# Side-chain swaps in a minibinder against a RidA family protein

The target, a RidA family protein from Eubacteriales, posed a problem of mixed chemistry. At this site a helix rich in charged side chains ended in a loop of glycine, valine and proline, so that charges, backbone groups and nonpolar surface lay close together. A 91-residue minibinder met this patch with its strands and adjoining loops. All structures and binding changes described here were predicted by computation, and none was measured.

Target sequence: MKTVVTESSKKRNAPYSPGVIHNGILYVSGQLALVPETGCVPEGGIHAHAAQALRNLDEVLCAAGVPRECVLQCRIYTPDVAYWDAINEEYVKYFGEHRPARVVVPSGPLHYGSLVEIEALAAVPGSGDGER

Starting binder: GERRVRVFLGVMPVRVNERGEEVFRVTVVNVDREGELVFLRKLTASEVAEVFSGPEALRRAFEEWLRERKPPFLNVIVEMPESEVEEVLRR

Folding the sequences together gives this model.
Amino acid sequence: MKTVVTESSKKRNAPYSPGVIHNGILYVSGQLALVPETGCVPEGGIHAHAAQALRNLDEVLCAAGVPRECVLQCRIYTPDVAYWDAINEEYVKYFGEHRPARVVVPSGPLHYGSLVEIEALAAVPGSGDGER
Amino acid sequence: GERRVRVFLGVMPVRVNERGEEVFRVTVVNVDREGELVFLRKLTASEVAEVFSGPEALRRAFEEWLRERKPPFLNVIVEMPESEVEEVLRR
């Protein structure tokens, strides 16, 4: 088991890791829409929040050296189902033609006033491919 | 011959500086060394061009992406000589 550390996580003393790798799978902790430099959500509503949460997911993937095409599953939490189409728009901008397994869950209020939270699972490149 | 390794390159636009230049978070990870972080800096495009002046695979990947910005960030694995990874490490 290997923990993933990000530059953002080094600035926090949180009781969880941004990600954990075990048996060739990266488990990404839920990413809120916090801007790393401020610790606050961005201006601009759901589009800005969804873009920022995806950027925060990208930071964990980058720290692990995992391309977005290796993401297997996303779980997306939002306090209001009305945000569905906006979340989809930003999601498509990030993933392009890649289509992870996905659920979008209507939740209660998210911490810090975030309008979205994204957790993910990804396959770590090179695990098990011909090497055992 | 030179040993070649798989290297992850991530490029994410993160802000615009006071001179109006886009700043990117640039991440380089050696996949073949258990995901060893080689390089993580926030750079303008001209600074990336300088850092990647030697490592051809990283430079090409960045330049090709920069021309179209589709997708709007870069997230790829390339093969490159391990000696060129050392060059990035020194920057």

Each mutant carried one swap in the binder and was compared with the current lead, which at first was the starting design.

1. The predicted effect of I77Q was much weaker binding. On the binder's fourth strand, I77 had rested against target P67 and P125, whereas the mutant found no reliable binding position. Proline rings offer a mainly nonpolar surface, which probably suited isoleucine better than a polar amide.

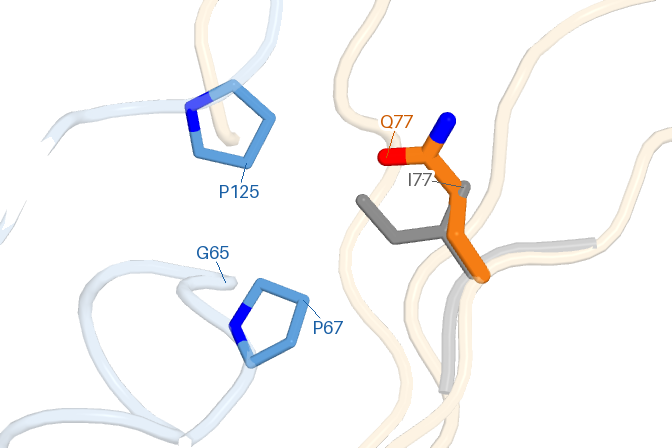
I77Q overlaid on the earlier pose near target P67 and P125, with the old side chain gray, the new one orange and target residues blue. Only one of the repeated predictions is pictured each time, with dashes for its possible hydrogen bonds; the text goes by what most predictions agree on, which may be fewer bonds.

2. R25F was examined next, and predicted binding was greatly diminished. R25, on the binder's second strand, had formed a salt bridge with target D58 and lain against E59. The mutant could not be placed with confidence, plausibly because phenylalanine offered these acids no opposite charge.

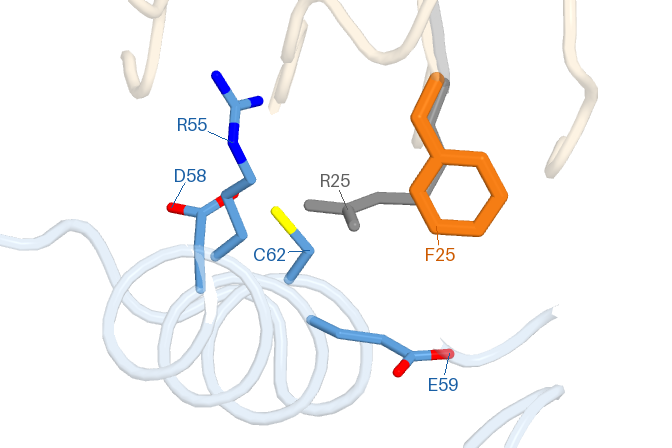
R25F overlaid on the earlier pose beside target D58 and E59.

3. Computed binding for F8R seemed far weaker than for the current lead. From the binder's first strand, F8 had covered target C62, G65, V66 and P67, where the helix gives way to the loop. No dependable pose emerged with arginine, whose flexible, charged side chain was presumably a poor substitute for a flat nonpolar ring.

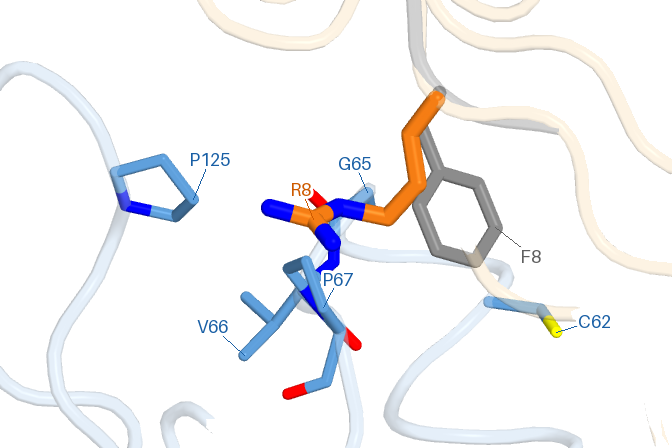
F8R overlaid on the earlier pose at target C62, G65, V66 and P67.

4. L40N was expected to weaken binding sharply. L40, on the binder's third strand, had touched target E7, and the mutant's placement was uncertain. That small contact hardly explained so large a loss. Asparagine favors strands less than leucine does, so the binder's own sheet may have suffered.

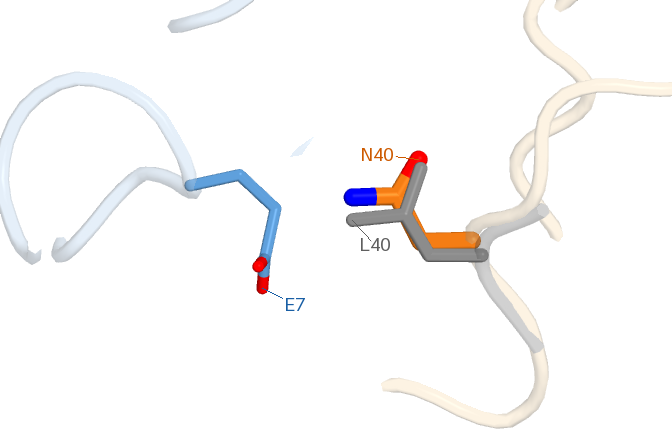
L40N overlaid on the earlier pose near target E7.

5. With N75D, modelled binding fell steeply. N75, on the binder's fourth strand, had hydrogen-bonded to target D58 and the backbone of R68 while packing against P67 and R68. The mutant had no convincing pose. Aspartate is nearly the same shape, but it lacks the amide's hydrogen-bond donor and would probably have been repelled by D58.

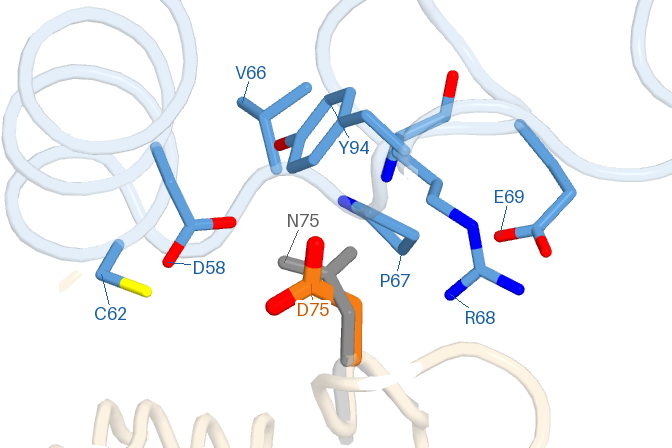
N75D overlaid on the earlier pose among target D58, P67 and R68.

6. Predicted binding for E34Y was lower than for the current lead. E34, in a binder loop, had hydrogen-bonded to target K2 through its backbone, and the mutant did not dock reliably. Tyrosine has the same backbone groups, so the contact left this loss unexplained.

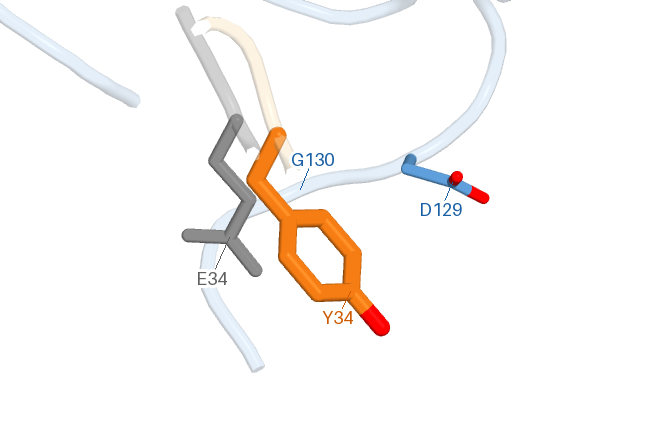
E34Y shown with target D129 and G130.

7. The computed result of T27I was a large drop in binding. T27, on the binder's second strand, had packed against target C62, but the mutant yielded no trustworthy complex. Both residues branch at the beta carbon, which suggested that isoleucine's extra bulk or missing hydroxyl was responsible.

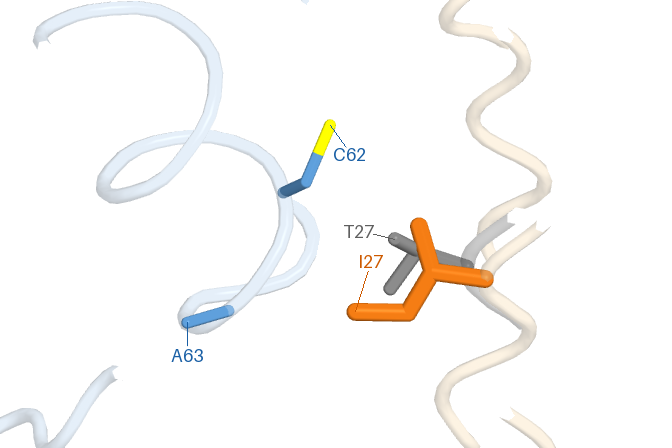
T27I beside target C62 and A63.

8. When P72W was examined, computed binding was severely reduced. P72, in a binder loop, had only grazed target K93, and the mutant's position on the target was unresolved. With so little contact to lose, the cause may have been a change in loop shape or a lack of room for the indole ring.

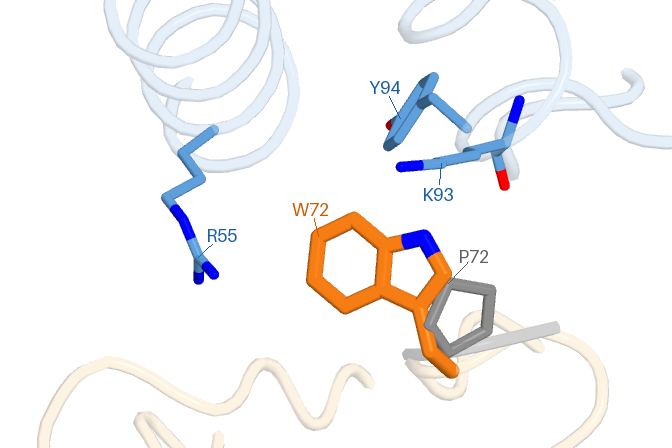
P72W near target R55, K93 and Y94.

9. P13W seemed to bind far less strongly than the current lead in the prediction. The backbone of P13, on the binder's first strand, had accepted a hydrogen bond from target R55. No secure pose was found with tryptophan. Proline restricts the backbone and may have held its carbonyl in position for that bond.

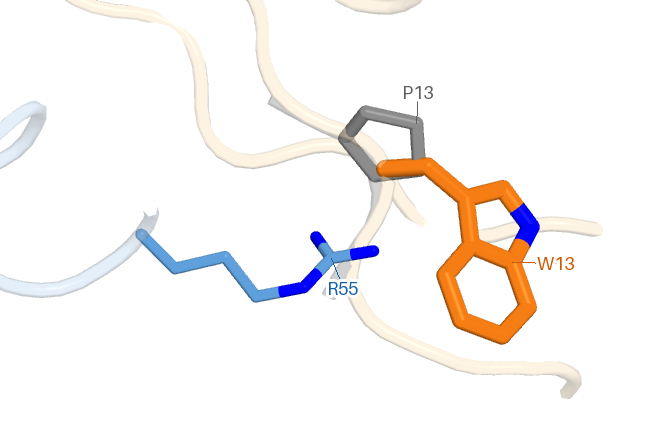
P13W overlaid on the earlier pose beside target R55.

10. The expected effect of N75R was much poorer binding. The binder's N75 had fitted among target D58, P67 and R68, whereas the arginine mutant could not be reliably positioned. A positive charge might seem apt beside D58, but the longer side chain probably crowded the site and approached the like charge of R68. Neither sign of charge had replaced the neutral amide.

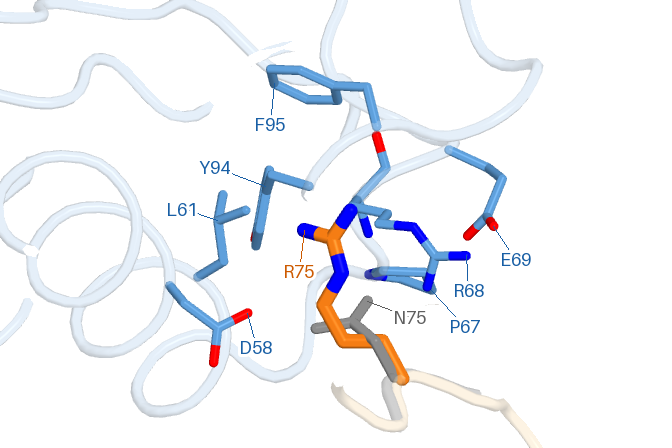
N75R overlaid on the earlier pose among target D58, P67, R68 and Y94.

11. V29R was examined, and predicted binding was enhanced. On the binder's second strand, V29 had simply touched target G65. R29 instead packed against A63 and hydrogen-bonded to the backbones of C62 and A63. Carbonyls at the end of a helix lack their usual partners, so arginine probably served as a cap. Elsewhere, binder R25 moved its salt bridge from target D58 to E59, and binder M12 and F73 gained contacts with target E59 and R55, respectively. Binder L40 lost touch with target E7, and binder K42 lost its salt bridge to target E37. This mutant became the current lead.

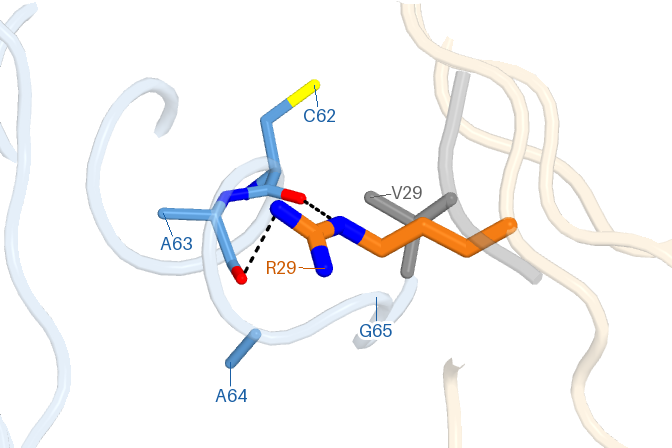
V29R beside target C62, A63, A64 and G65.

12. Modelled binding for F73M, made on the V29R background, was far stronger than for the current lead. In this binder loop, phenylalanine and methionine both packed against target R55, D58 and Y94, and both hydrogen-bonded through their backbone to R68. The unchanged partners did not explain the gain, although a flexible chain may have fitted among them more easily than a rigid ring. V29R/F73M became the current lead.

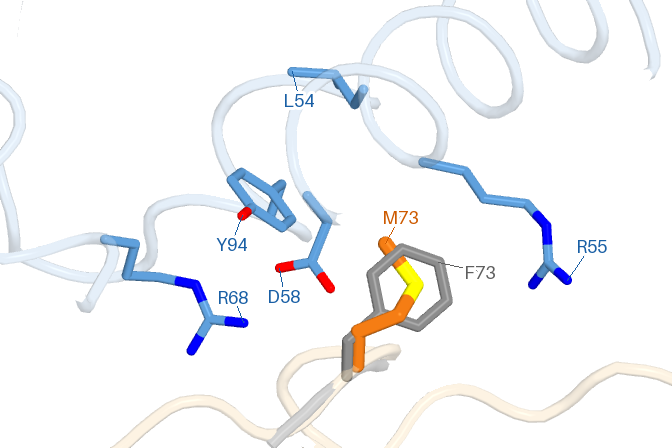
F73M among target R55, D58, R68 and Y94.

13. The predicted effect of R25L was weaker binding. In the current lead, binder R25 formed salt bridges with target E7 and E59, but leucine made no lasting contact. Binder L40 regained its contact with target E7, while binder N75 lost a hydrogen bond it had acquired to target Y94. Together with R25F, this suggested that the acidic patch called for a positive charge.

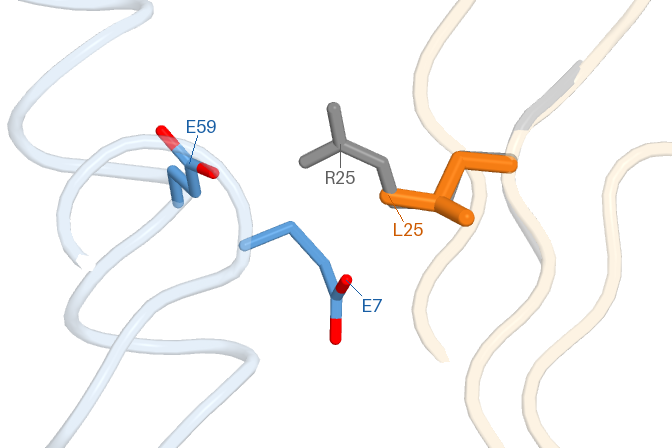
R25L near target E7 and E59.

14. M73I left predicted binding essentially unaffected. Isoleucine kept the packing against target R55 and D58 and the backbone hydrogen bond to R68, but no longer reached Y94. Binder T27 gained contact with target C62, and binder M12 lost contact with target E59. The position apparently tolerated either aliphatic side chain, and the current lead kept methionine.

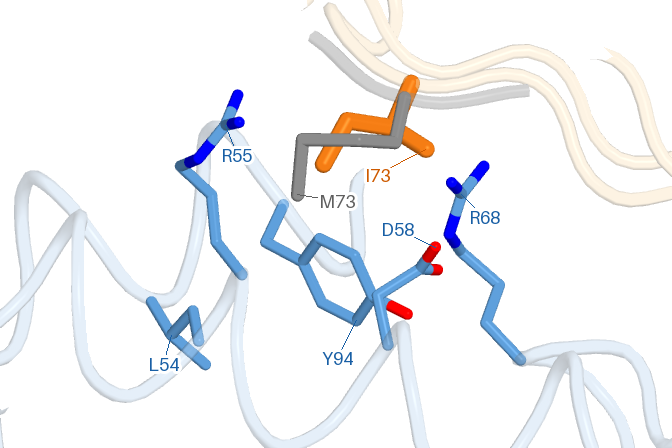
M73I among target R55, D58, R68 and Y94.

15. Computed binding for N75E seemed far below that of the current lead. By now the binder's N75 hydrogen-bonded to target D58, R68 and Y94, as well as to the R68 backbone. Glutamate gave no credible pose. Like aspartate, it probably set an acid against D58 and removed a donor from this network.

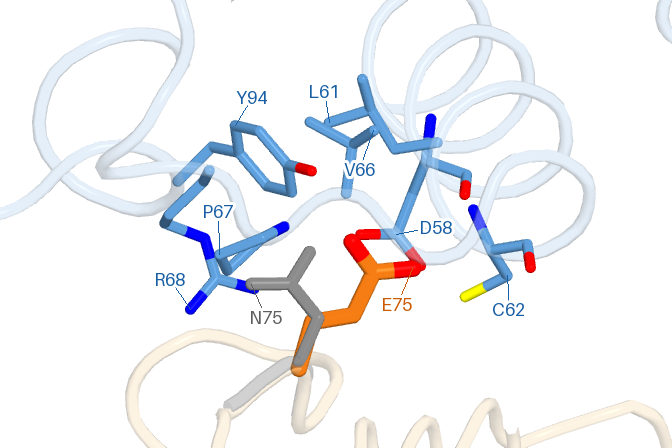
N75E overlaid on the earlier pose among target D58, R68 and Y94.

16. F8M was expected to reduce binding greatly. Methionine still touched target C62, G65, V66 and P67, as phenylalanine had. However, binder M12 lost its packing against target D58 and E59, and binder R29 lost its hydrogen bond to the target's C62 backbone. Nonpolar character alone seemed insufficient, perhaps because the flat ring helped to seat the neighboring contacts.

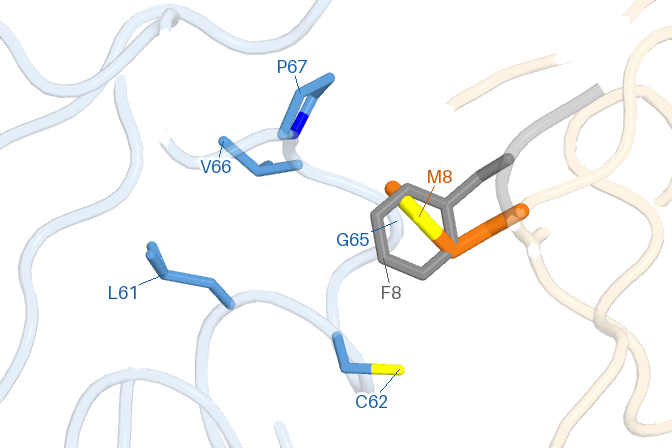
F8M at target C62, G65, V66 and P67.

17. With F8H, predicted binding was diminished, though less than with F8M. Histidine also covered target C62, G65, V66 and P67. Binder N75 gained contact with target C62 but lost its packing against R68 and its hydrogen bond to Y94. Binder R25 gained packing against target E59, and binder E34 regained its backbone bond to target K2. A smaller, more polar ring appeared to replace phenylalanine only in part.

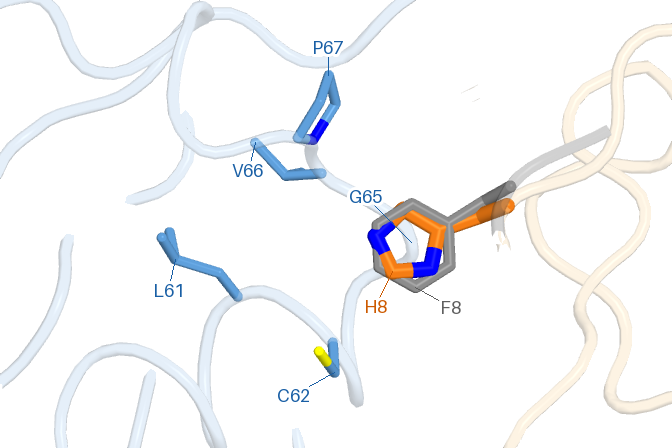
F8H at target C62, G65, V66 and P67.

18. Modelled binding for P71I was lower than for the current lead. P71, in the binder loop that carries M73, had packed against target R68 and Y94, while isoleucine touched only R68. The lost tyrosine contact may have mattered, but M73I had given up a similar one at no apparent cost, so proline's restraint of the loop may also have contributed.

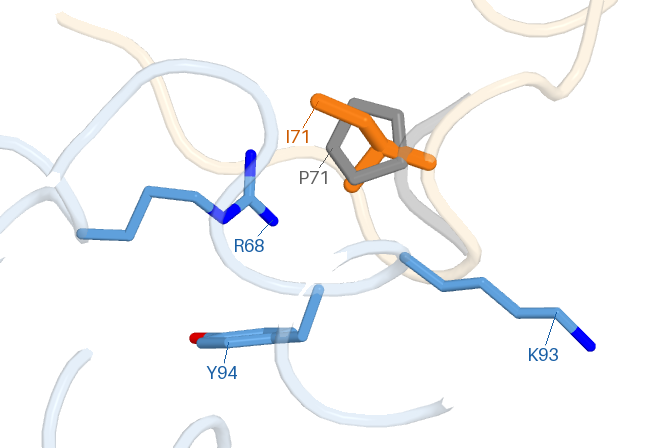
P71I near target R68, K93 and Y94.

The best design overall was V29R/F73M, which was predicted to bind far more strongly than the starting design and had a confidently modelled interface.

Final binder: GERRVRVFLGVMPVRVNERGEEVFRVTVRNVDREGELVFLRKLTASEVAEVFSGPEALRRAFEEWLRERKPPMLNVIVEMPESEVEEVLRR

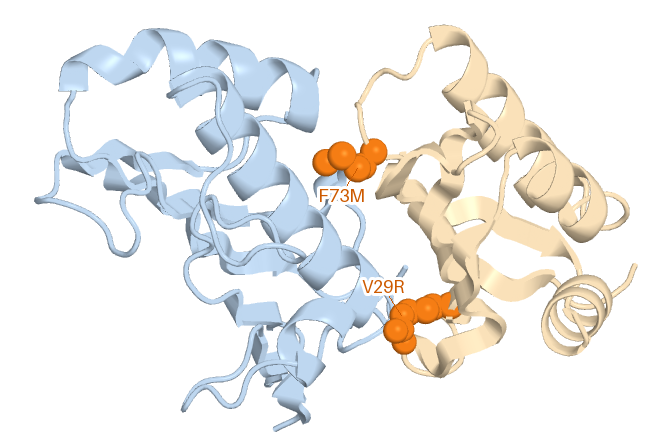
The final complex, with the target pale blue, the binder pale orange and the side chains changed from the start shown as orange spheres.

For this target, the predictions favored nonpolar cover over the helix end and loop, surrounded by well-placed polar groups. Binder position 8 did best with phenylalanine over target C62 through P67, and position 77 with isoleucine against target P67 and P125. Binder position 75 called for a small neutral amide among target D58, R68 and Y94. Arginine was preferred at binder position 25, facing target E7 and E59, and at position 29, where it reached the backbone of target C62 and A63. At binder position 73, methionine improved on phenylalanine against target R55 and D58, and isoleucine served about as well as methionine.

The predictions argued against a charge at binder position 75, a nonpolar residue at 25, a polar one at 77, and each replacement tried for F8. They also favored keeping the binder's prolines at 13, 71 and 72 and leaving T27, E34 and L40 unchanged, since even residues with little direct contact were costly to swap.